Interviewer: The starting design is an 88-residue minibinder against a putative NAD(P)H nitroreductase from Chromatiales.

The target is: MNLIEFLIQRQSTPAKYLIEPAPSHEELKQLMAAAESAPDHGALKPWRFLVISGSARYALGELFVQALLQRAPHTEPDLLERERERALRAPMLVAAIARLDHAHQKVPATEQFIAAAIATHQLMLAANHLGYGTIWLTGSRVYDRQVMSRLGLAPEEELIGLINIGTVAPTAPSKQPQRRKSDVTYWTGE

The binder is: GRSWREILAEFIDLLDEMPGIDIEVWGRAEKILKSSGSSREFFRNLFEEFKDDDRILSSIIAGLDNDPVFEDAFPEPVREFRELVERR

A model of the two together, with the target as the first chain:
């Protein structure tokens, strides 16, 4: 498969179909190396990654439940259990973290966010190339400052996603990419 | 085989991973499944619940597009749902 076809065929794999094995330690080094080639104004490298796997996923699930209860104290038990299990679906989650310097004189925080997002996507593409499925998940738990703080994020850091990674289960549905065309227009100078 | 409820429970699980579907929205979809008497009723109730929220409706459509097994199982209910979303 050539590179253009690989990029066109890229798609997310739902976390319920991500199973063991997760990337090995050596494969994680390759994923991180791929992230380092992101276009990055000022060469700031305004990102870091936190790997969550094995038993640590249970602690993450409990953290999600505790955060949900603070946001919505009367949440039904079935929904609390569903929130907990989000951390347990894939064998590995990678917390993508933007490390922002709002005081930077030349590179706006927006560009730092963009660099962190590109680095994260580079990591996902490398994982796909190695044969792993991935999905970038967010939701209110990702925007929750309690979750960020408990994961060790500094006040200037932002959690931008939880990248779920694993081997694609044989039961995963086969599907053709369906793409809506990009909105492309040409500015005439007026 | 699997019952229509079991198939649609898997559909609701898929929606949990679509943009804009948070736990509260998922809970509303699950209640609709429990209270519906058929797949056709489920999709009608799903539209009625979310008809004023373009982002949620778009995510539901994306879920149907991402896994054709659900439209294959319920061709008429899904076609009707898509038409309702398109025409509102």
């Amino acid at each position: 498969m050539n590179l253009i076809e690989f990029l066109i065929q890229r798609q997310s794999t739902p976390a319920k179909y991500l199973i063991e094995p997760a990337p090995s330690h050596e494969e994680l080094k390759q994923l991180m190396a791929a992230a380092e080639s992101a276009p990055d104004h000022g060469a700031l490298k305004p990102w870091r990654f936190l790997v969550i796997s094995g038993s640590a996923r249970y602690a993450l699930g409990e953290l999600f439940v505790q955060a949900l209860l603070q946001r919505a104290p009367h949440t039904e038990p079935d929904l609390l259990e569903r929130e907990r299990e989000r951390a347990l679906r894939a064998p590995m989650l990678v917390a993508a973290i933007a490390r922002l310097d709002h005081a930077h004189q030349k590179v706006p925080a927006t560009e730092q966010f963009i660099a962190a997002a590109i680095a994260t996507h580079q990591l996902m593409l490398a994982a796909n190339h190695l044969g792993y499925g991935t999905i970038w998940l967010t939701g209110s738990r990702v925007y929750d400052r309690q979750v960020m703080s408990r994961l060790g994020l500094a006040p200037e850091e932002e959690l931008i996603g939880l990248i779920n990674i694993g081997t694609v289960a044989p039961t995963a549905p086969s599907k053709q990419p369906q793409r809506r065309k990009s909105d492309v227009t040409y500015w005439t100078g007026e | 085989g699997r019952s229509w409820r079991e198939i649609l429970a898997e559909f609701i699980d898929l929606l949990d991973e679509m943009p804009g579907i948070d736990i509260e929205v998922w809970g509303r979809a699950e209640k609709i499944l429990k209270s519906s008497g058929s797949s056709r009723e489920f999709f009608r109730n799903l539209f009625e619940e979310f008809k004023d929220d373009d982002r949620i409706l778009s995510s539901i459509i994306a879920g149907l597009d991402n896994d054709p097994v659900f439209e294959d199982a319920f061709p008429e209910p899904v076609r009707e749902f898509r038409e309702l979303v398109e025409r509102r």

How does it sit?

Designer: Binder residues D13, D16, E17 and D22 form salt bridges among target arginines R82, R86, R89 and R141. From the binder's second helix, I23 and W26 rest against target L79 and R82. All structures and outcomes here are computed, not measured, with binding changes reflecting how a structure prediction model rates each interface.

Interviewer: What does I23L do?

Designer: I23 nestles among target L68, L79 and R82. Leucine brings a large predicted loss, with no reliable placement of the binder. Since size is unchanged, the site may prefer a side chain that branches near the backbone.

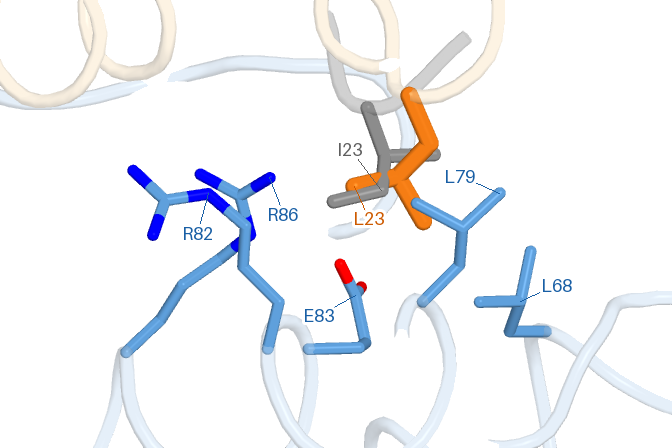
I23L is shown near target L68, L79 and R82, with the old side chain gray, the new orange and target residues blue. The close-ups each come from a single predicted structure, whose polar contacts are dashed; the discussion ignores those that don't recur across predictions.

Interviewer: And D67M?

Designer: D67 sits in a loop without steady target contact. The variant ranks better and becomes the current lead. Methionine finds no steady partner either, but binder E10, D13 and L14 gain contacts with target Y17, R82 and K16, respectively, suggesting an indirect effect.

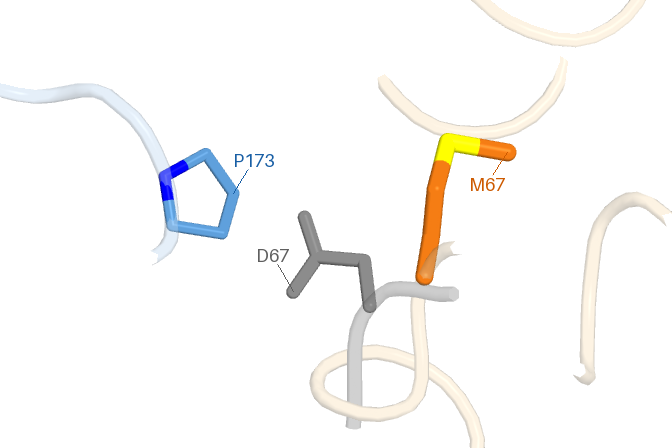
D67M is shown near target P173.

Interviewer: What about L14E/I23A/W26F/E86R?

Designer: L14 lies against target P14, K16 and Y17, binder I23 and W26 cover target L79 and R82, and binder E86 has no steady partner. This ranks far worse, and the pose is uncertain. Losing hydrophobic surface at two patches is a plausible cause.

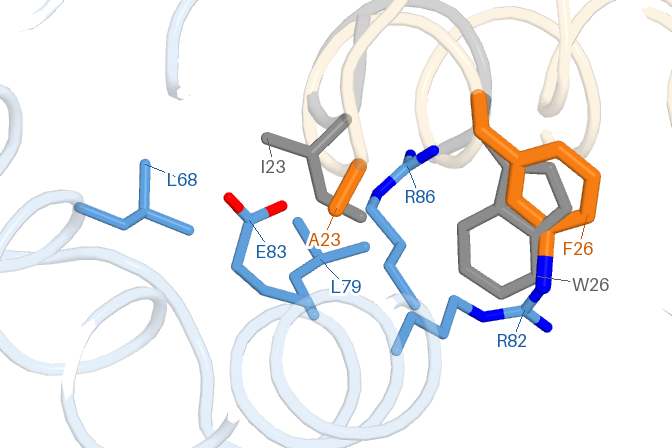
I23A and W26F appear beside target L68, L79 and R82.

Interviewer: How does D13M/E17D/E71H fare?

Designer: D13 pairs with target K16 and R82. Binder E17 reaches target R89 and the A15 backbone, while binder E71 grazes target Q178. The calculation strongly disfavors the variant and gives no dependable pose. Removing one acid and shortening another may break those salt bridges.

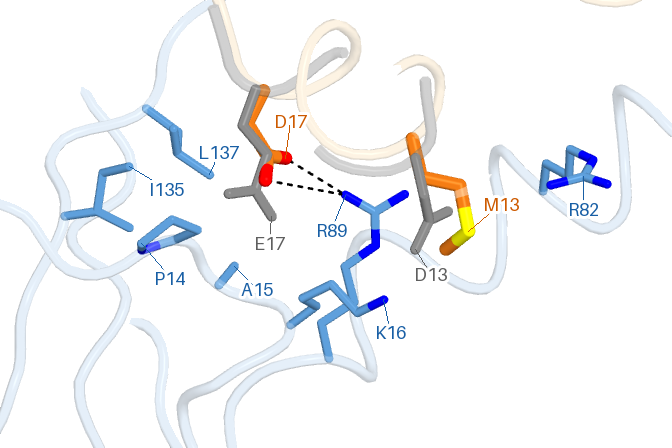
D13M and E17D appear with target A15, K16, R82 and R89.

Interviewer: What happens with K31R?

Designer: K31, in the second helix, forms a salt bridge with target E76. The mutation is predicted to be neutral and is not kept. Arginine makes no steady contact, so that bridge probably contributes little.

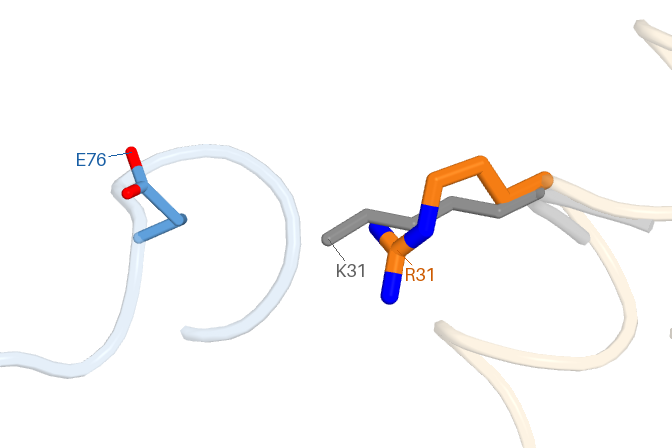
K31R is shown beside target E76.

Interviewer: And I12V/I23V/P68K/P77A?

Designer: I23 occupies the patch around target L79, and binder P68 leans on target K175. Binder I12 and P77 lack steady contacts. A large predicted gain makes this the current lead. V23 keeps target L79 and R82 but leaves L68, while binder V12 and K68 brush target R82 and Q178, respectively. New contacts also form around target K16 and Y17, suggesting better seating, though this variant cannot apportion the credit.

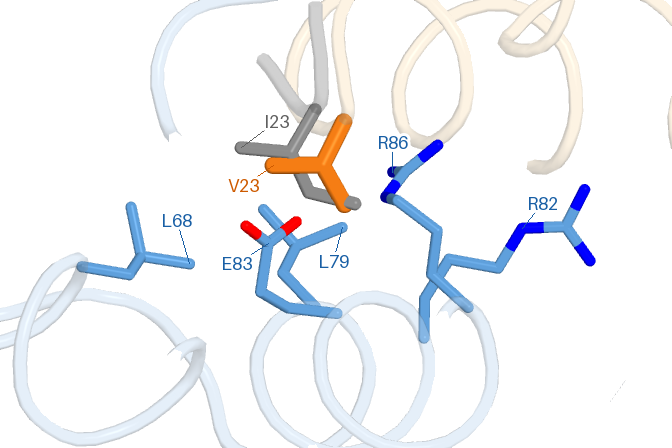
I23V is shown among target L68, L79 and R82.

Interviewer: What about V12A/D22N/E24R/D65S?

Designer: The loop residue D22 hydrogen-bonds to target S140 and pairs with R141, whereas the other three only skim the target. Predicted affinity is far lower, with no convincing pose. Removing three acids and adding arginine probably suits this basic surface poorly.

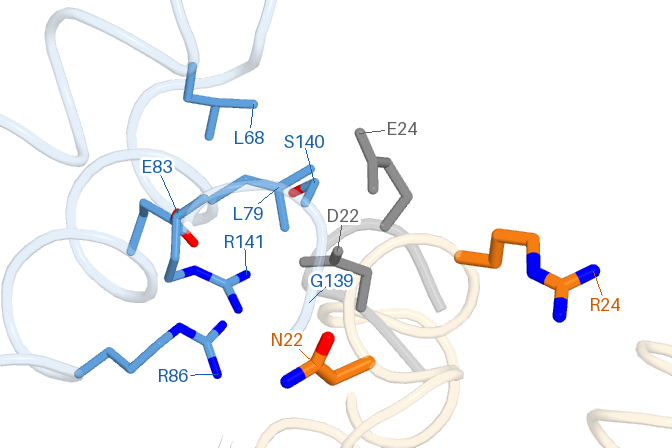
D22N and E24R are laid onto the earlier pose near target L79, S140 and R141.

Interviewer: How about V23F/E24N/W26L/L64F?

Designer: V23 and W26 press against target L79 and R82. Binder E24 grazes that same leucine, and binder L64 has no steady partner. The variant ranks far worse and cannot be placed reliably. Phenylalanine may crowd position 23 while leucine underfills the tryptophan's space.

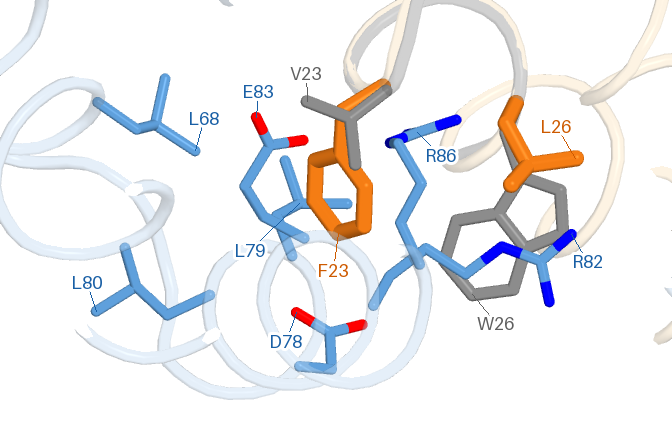
V23F and W26L are laid onto the earlier pose beside target L79 and R82.

Interviewer: What does V23I do alone?

Designer: V23 touches target L79 and R82. Restoring isoleucine is predicted to be deleterious, so valine stays. Isoleucine regains target L68, but binder E10 loses its packing against target Y17, and binder E17 its hydrogen bond to target K16. The extra carbon may shift the binder in this background.

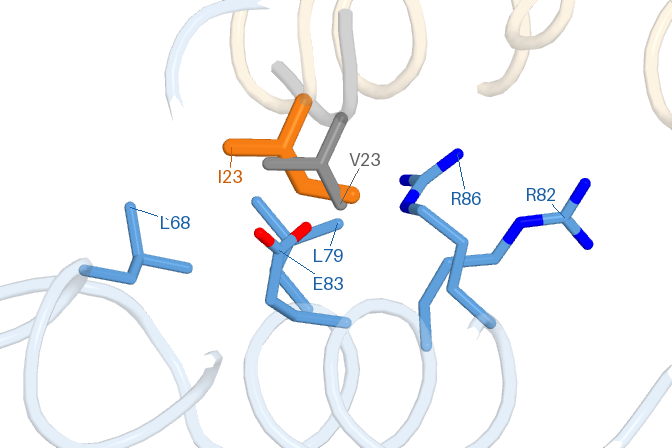
V23I is shown with target L68, L79 and R82.

Interviewer: And V23I/K68P/E71R?

Designer: V23 again starts against target L79 and R82. In the binder's fifth helix, K68 brushes target Q178, and binder E71 has no steady partner. This combination ranks better and becomes the current lead. I23 adds contact with target E83. Binder P68 rests on target Q176, which binder R71 grazes and binder N66 now hydrogen-bonds, backbone to backbone. Since V23I alone is disfavored, the gain likely depends on K68P, E71R or both, perhaps through positioning that backbone.

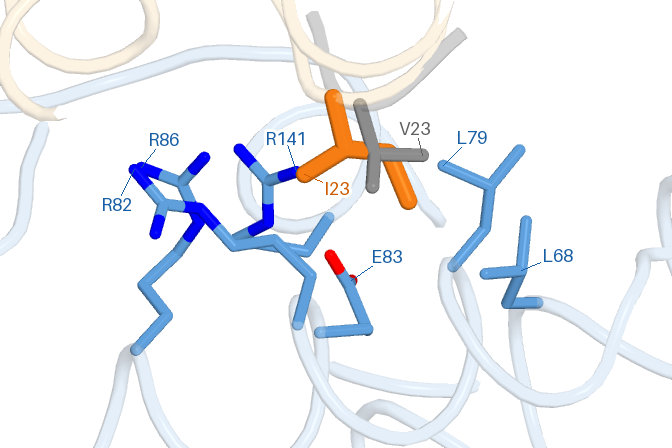
V23I is shown with target L79, R82 and E83.

Interviewer: What comes of E10K/D16W/D22T?

Designer: E10 hydrogen-bonds to target Y17. Binder D16 bridges target R82, R86 and R89, and binder D22 holds target S140 and R141. There is a large predicted loss and no trustworthy pose, plausibly because the arginines lose acidic partners.

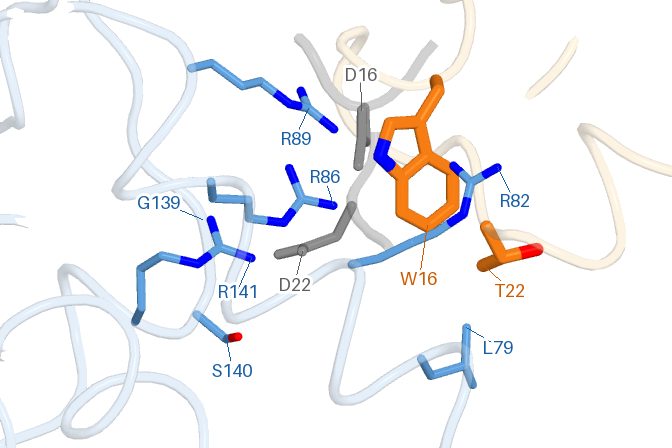
D16W and D22T appear near target R82, R86, R89, S140 and R141.

Interviewer: And D22Y/W26D/N66D?

Designer: These binder positions meet separate patches: the first at target S140 and R141, the second at L79 and R82, the third at Q176 and Q178. The variant is strongly disfavored by the calculation, and its placement is unresolved. Lost charge pairing, packing and hydrogen bonding could each contribute.

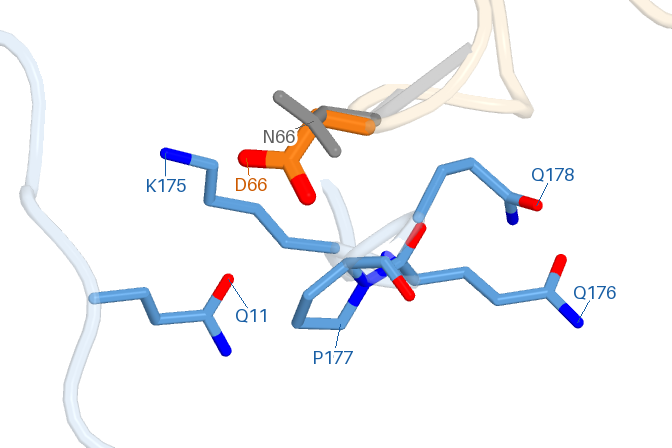
N66D is laid onto the earlier pose near target Q176 and Q178.

Interviewer: How does D13Y rank?

Designer: D13, in the first helix, forms salt bridges with target K16 and R82. Tyrosine ranks far worse. It lies against both and adds a hydrogen bond to target E85, but the bridges vanish, and binder E17 loses contacts with target A15 and K16. Added packing apparently cannot replace the charge.

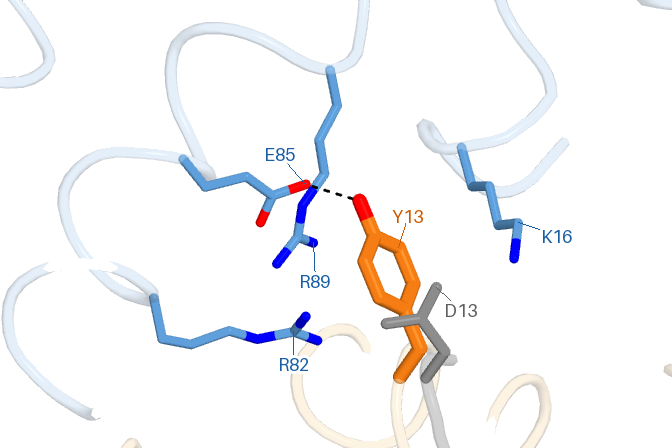
D13Y is shown with target K16, R82 and E85.

Interviewer: What about N66K?

Designer: N66, in the fourth helix, hydrogen-bonds to the backbone of target Q176 and Q178. Predicted affinity is lower, so asparagine stays. Lysine loses both bonds and only skims target K175, Q176 and Q178. A long, positive side chain may fit poorly beside the target's own lysine.

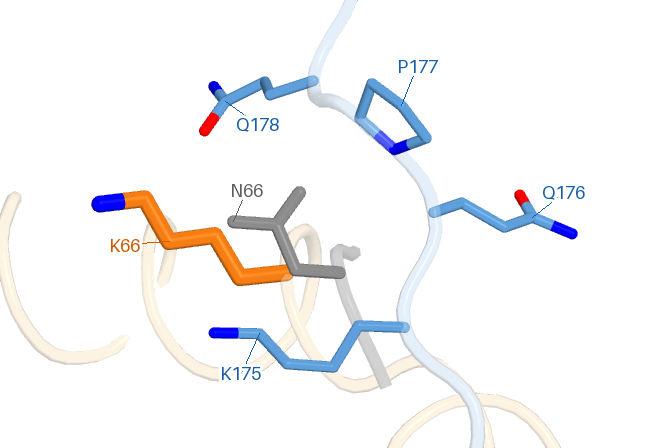
N66K is shown near target K175, Q176 and Q178.

Interviewer: And D13E/L14N/K31D/E86R?

Designer: D13 pairs with target K16 and R82, and binder L14 covers target P14, K16 and Y17. Binder K31 bridges to target E76, while binder E86 lacks steady contact. The predicted loss is large, leaving no credible pose. A longer acid, a polar replacement for leucine or repulsion from target E76 might be responsible.

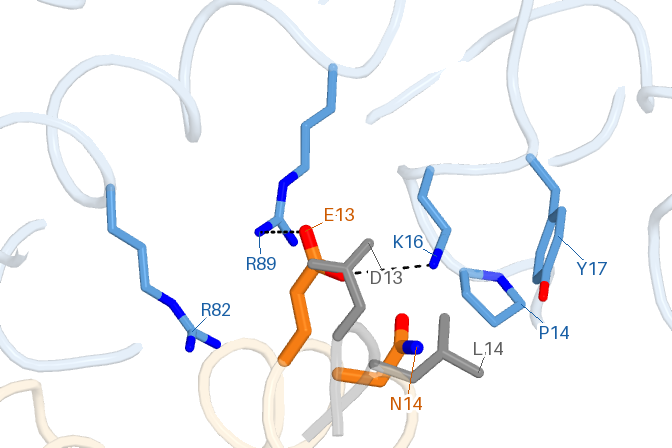
D13E and L14N appear beside target P14, K16, Y17 and R82.

Interviewer: What happens with D13A/D16L/N66Q/F70S?

Designer: The two aspartates engage target K16, R82, R86 and R89. Binder N66 bonds to target Q176 and Q178, and binder F70 grazes target P173. This ranks far worse, with the pose uncertain. Losing both acids is a likely cause, though the effects are not separated.

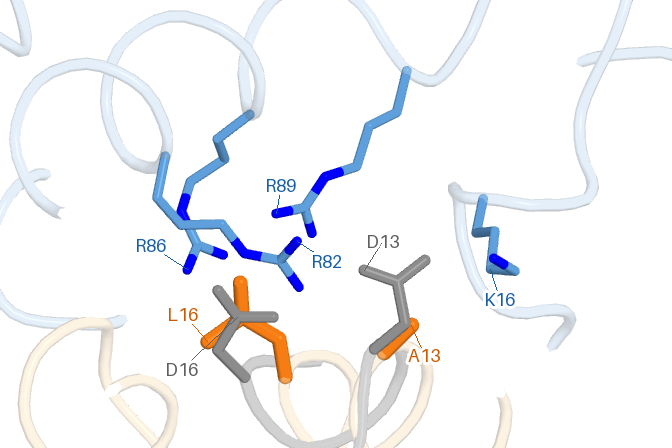
D13A and D16L are laid onto the earlier pose near target K16, R82, R86 and R89.

Interviewer: Which design ranks best overall?

Designer: The V23I/K68P/E71R variant, which ranks far better than the start and has a confidently predicted interface. Positions 23 and 68 are back to their starting residues, leaving I12V/D67M/E71R/P77A as the net change.

Its sequence is: GRSWREILAEFVDLLDEMPGIDIEVWGRAEKILKSSGSSREFFRNLFEEFKDDDRILSSIIAGLDNMPVFRDAFPEAVREFRELVERR

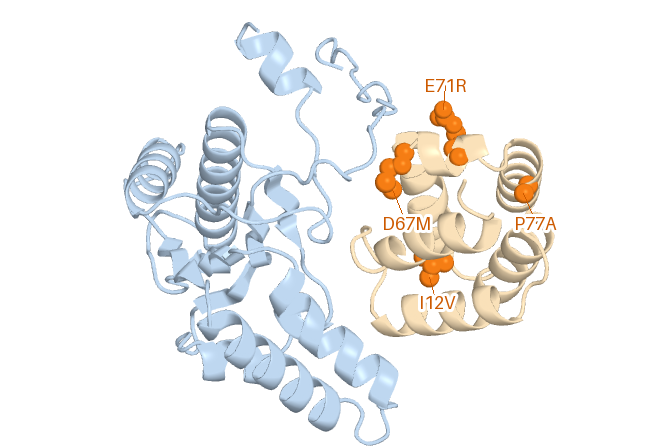
The final complex shows the target in pale blue and the binder in pale orange, with side chains differing from the start as orange spheres.

Interviewer: What does this target want from a binder?

Designer: The predictions favor acids at binder positions 13, 16, 17 and 22, facing target K16 and the arginines. They also favor hydrophobic packing from binder L14 and W26, with valine or isoleucine at 23. Binder N66 supplies hydrogen bonds to the target's P173 to Q178 loop, against which binder M67, P68 and V69 rest in the final model.

The calculation disfavors leucine at 23, tyrosine at 13 and lysine at 66, each as a single mutation. It also argues against stripping the other interface acids or shrinking the hydrophobic side chains at 14 and 26, though that evidence comes only from combined mutations.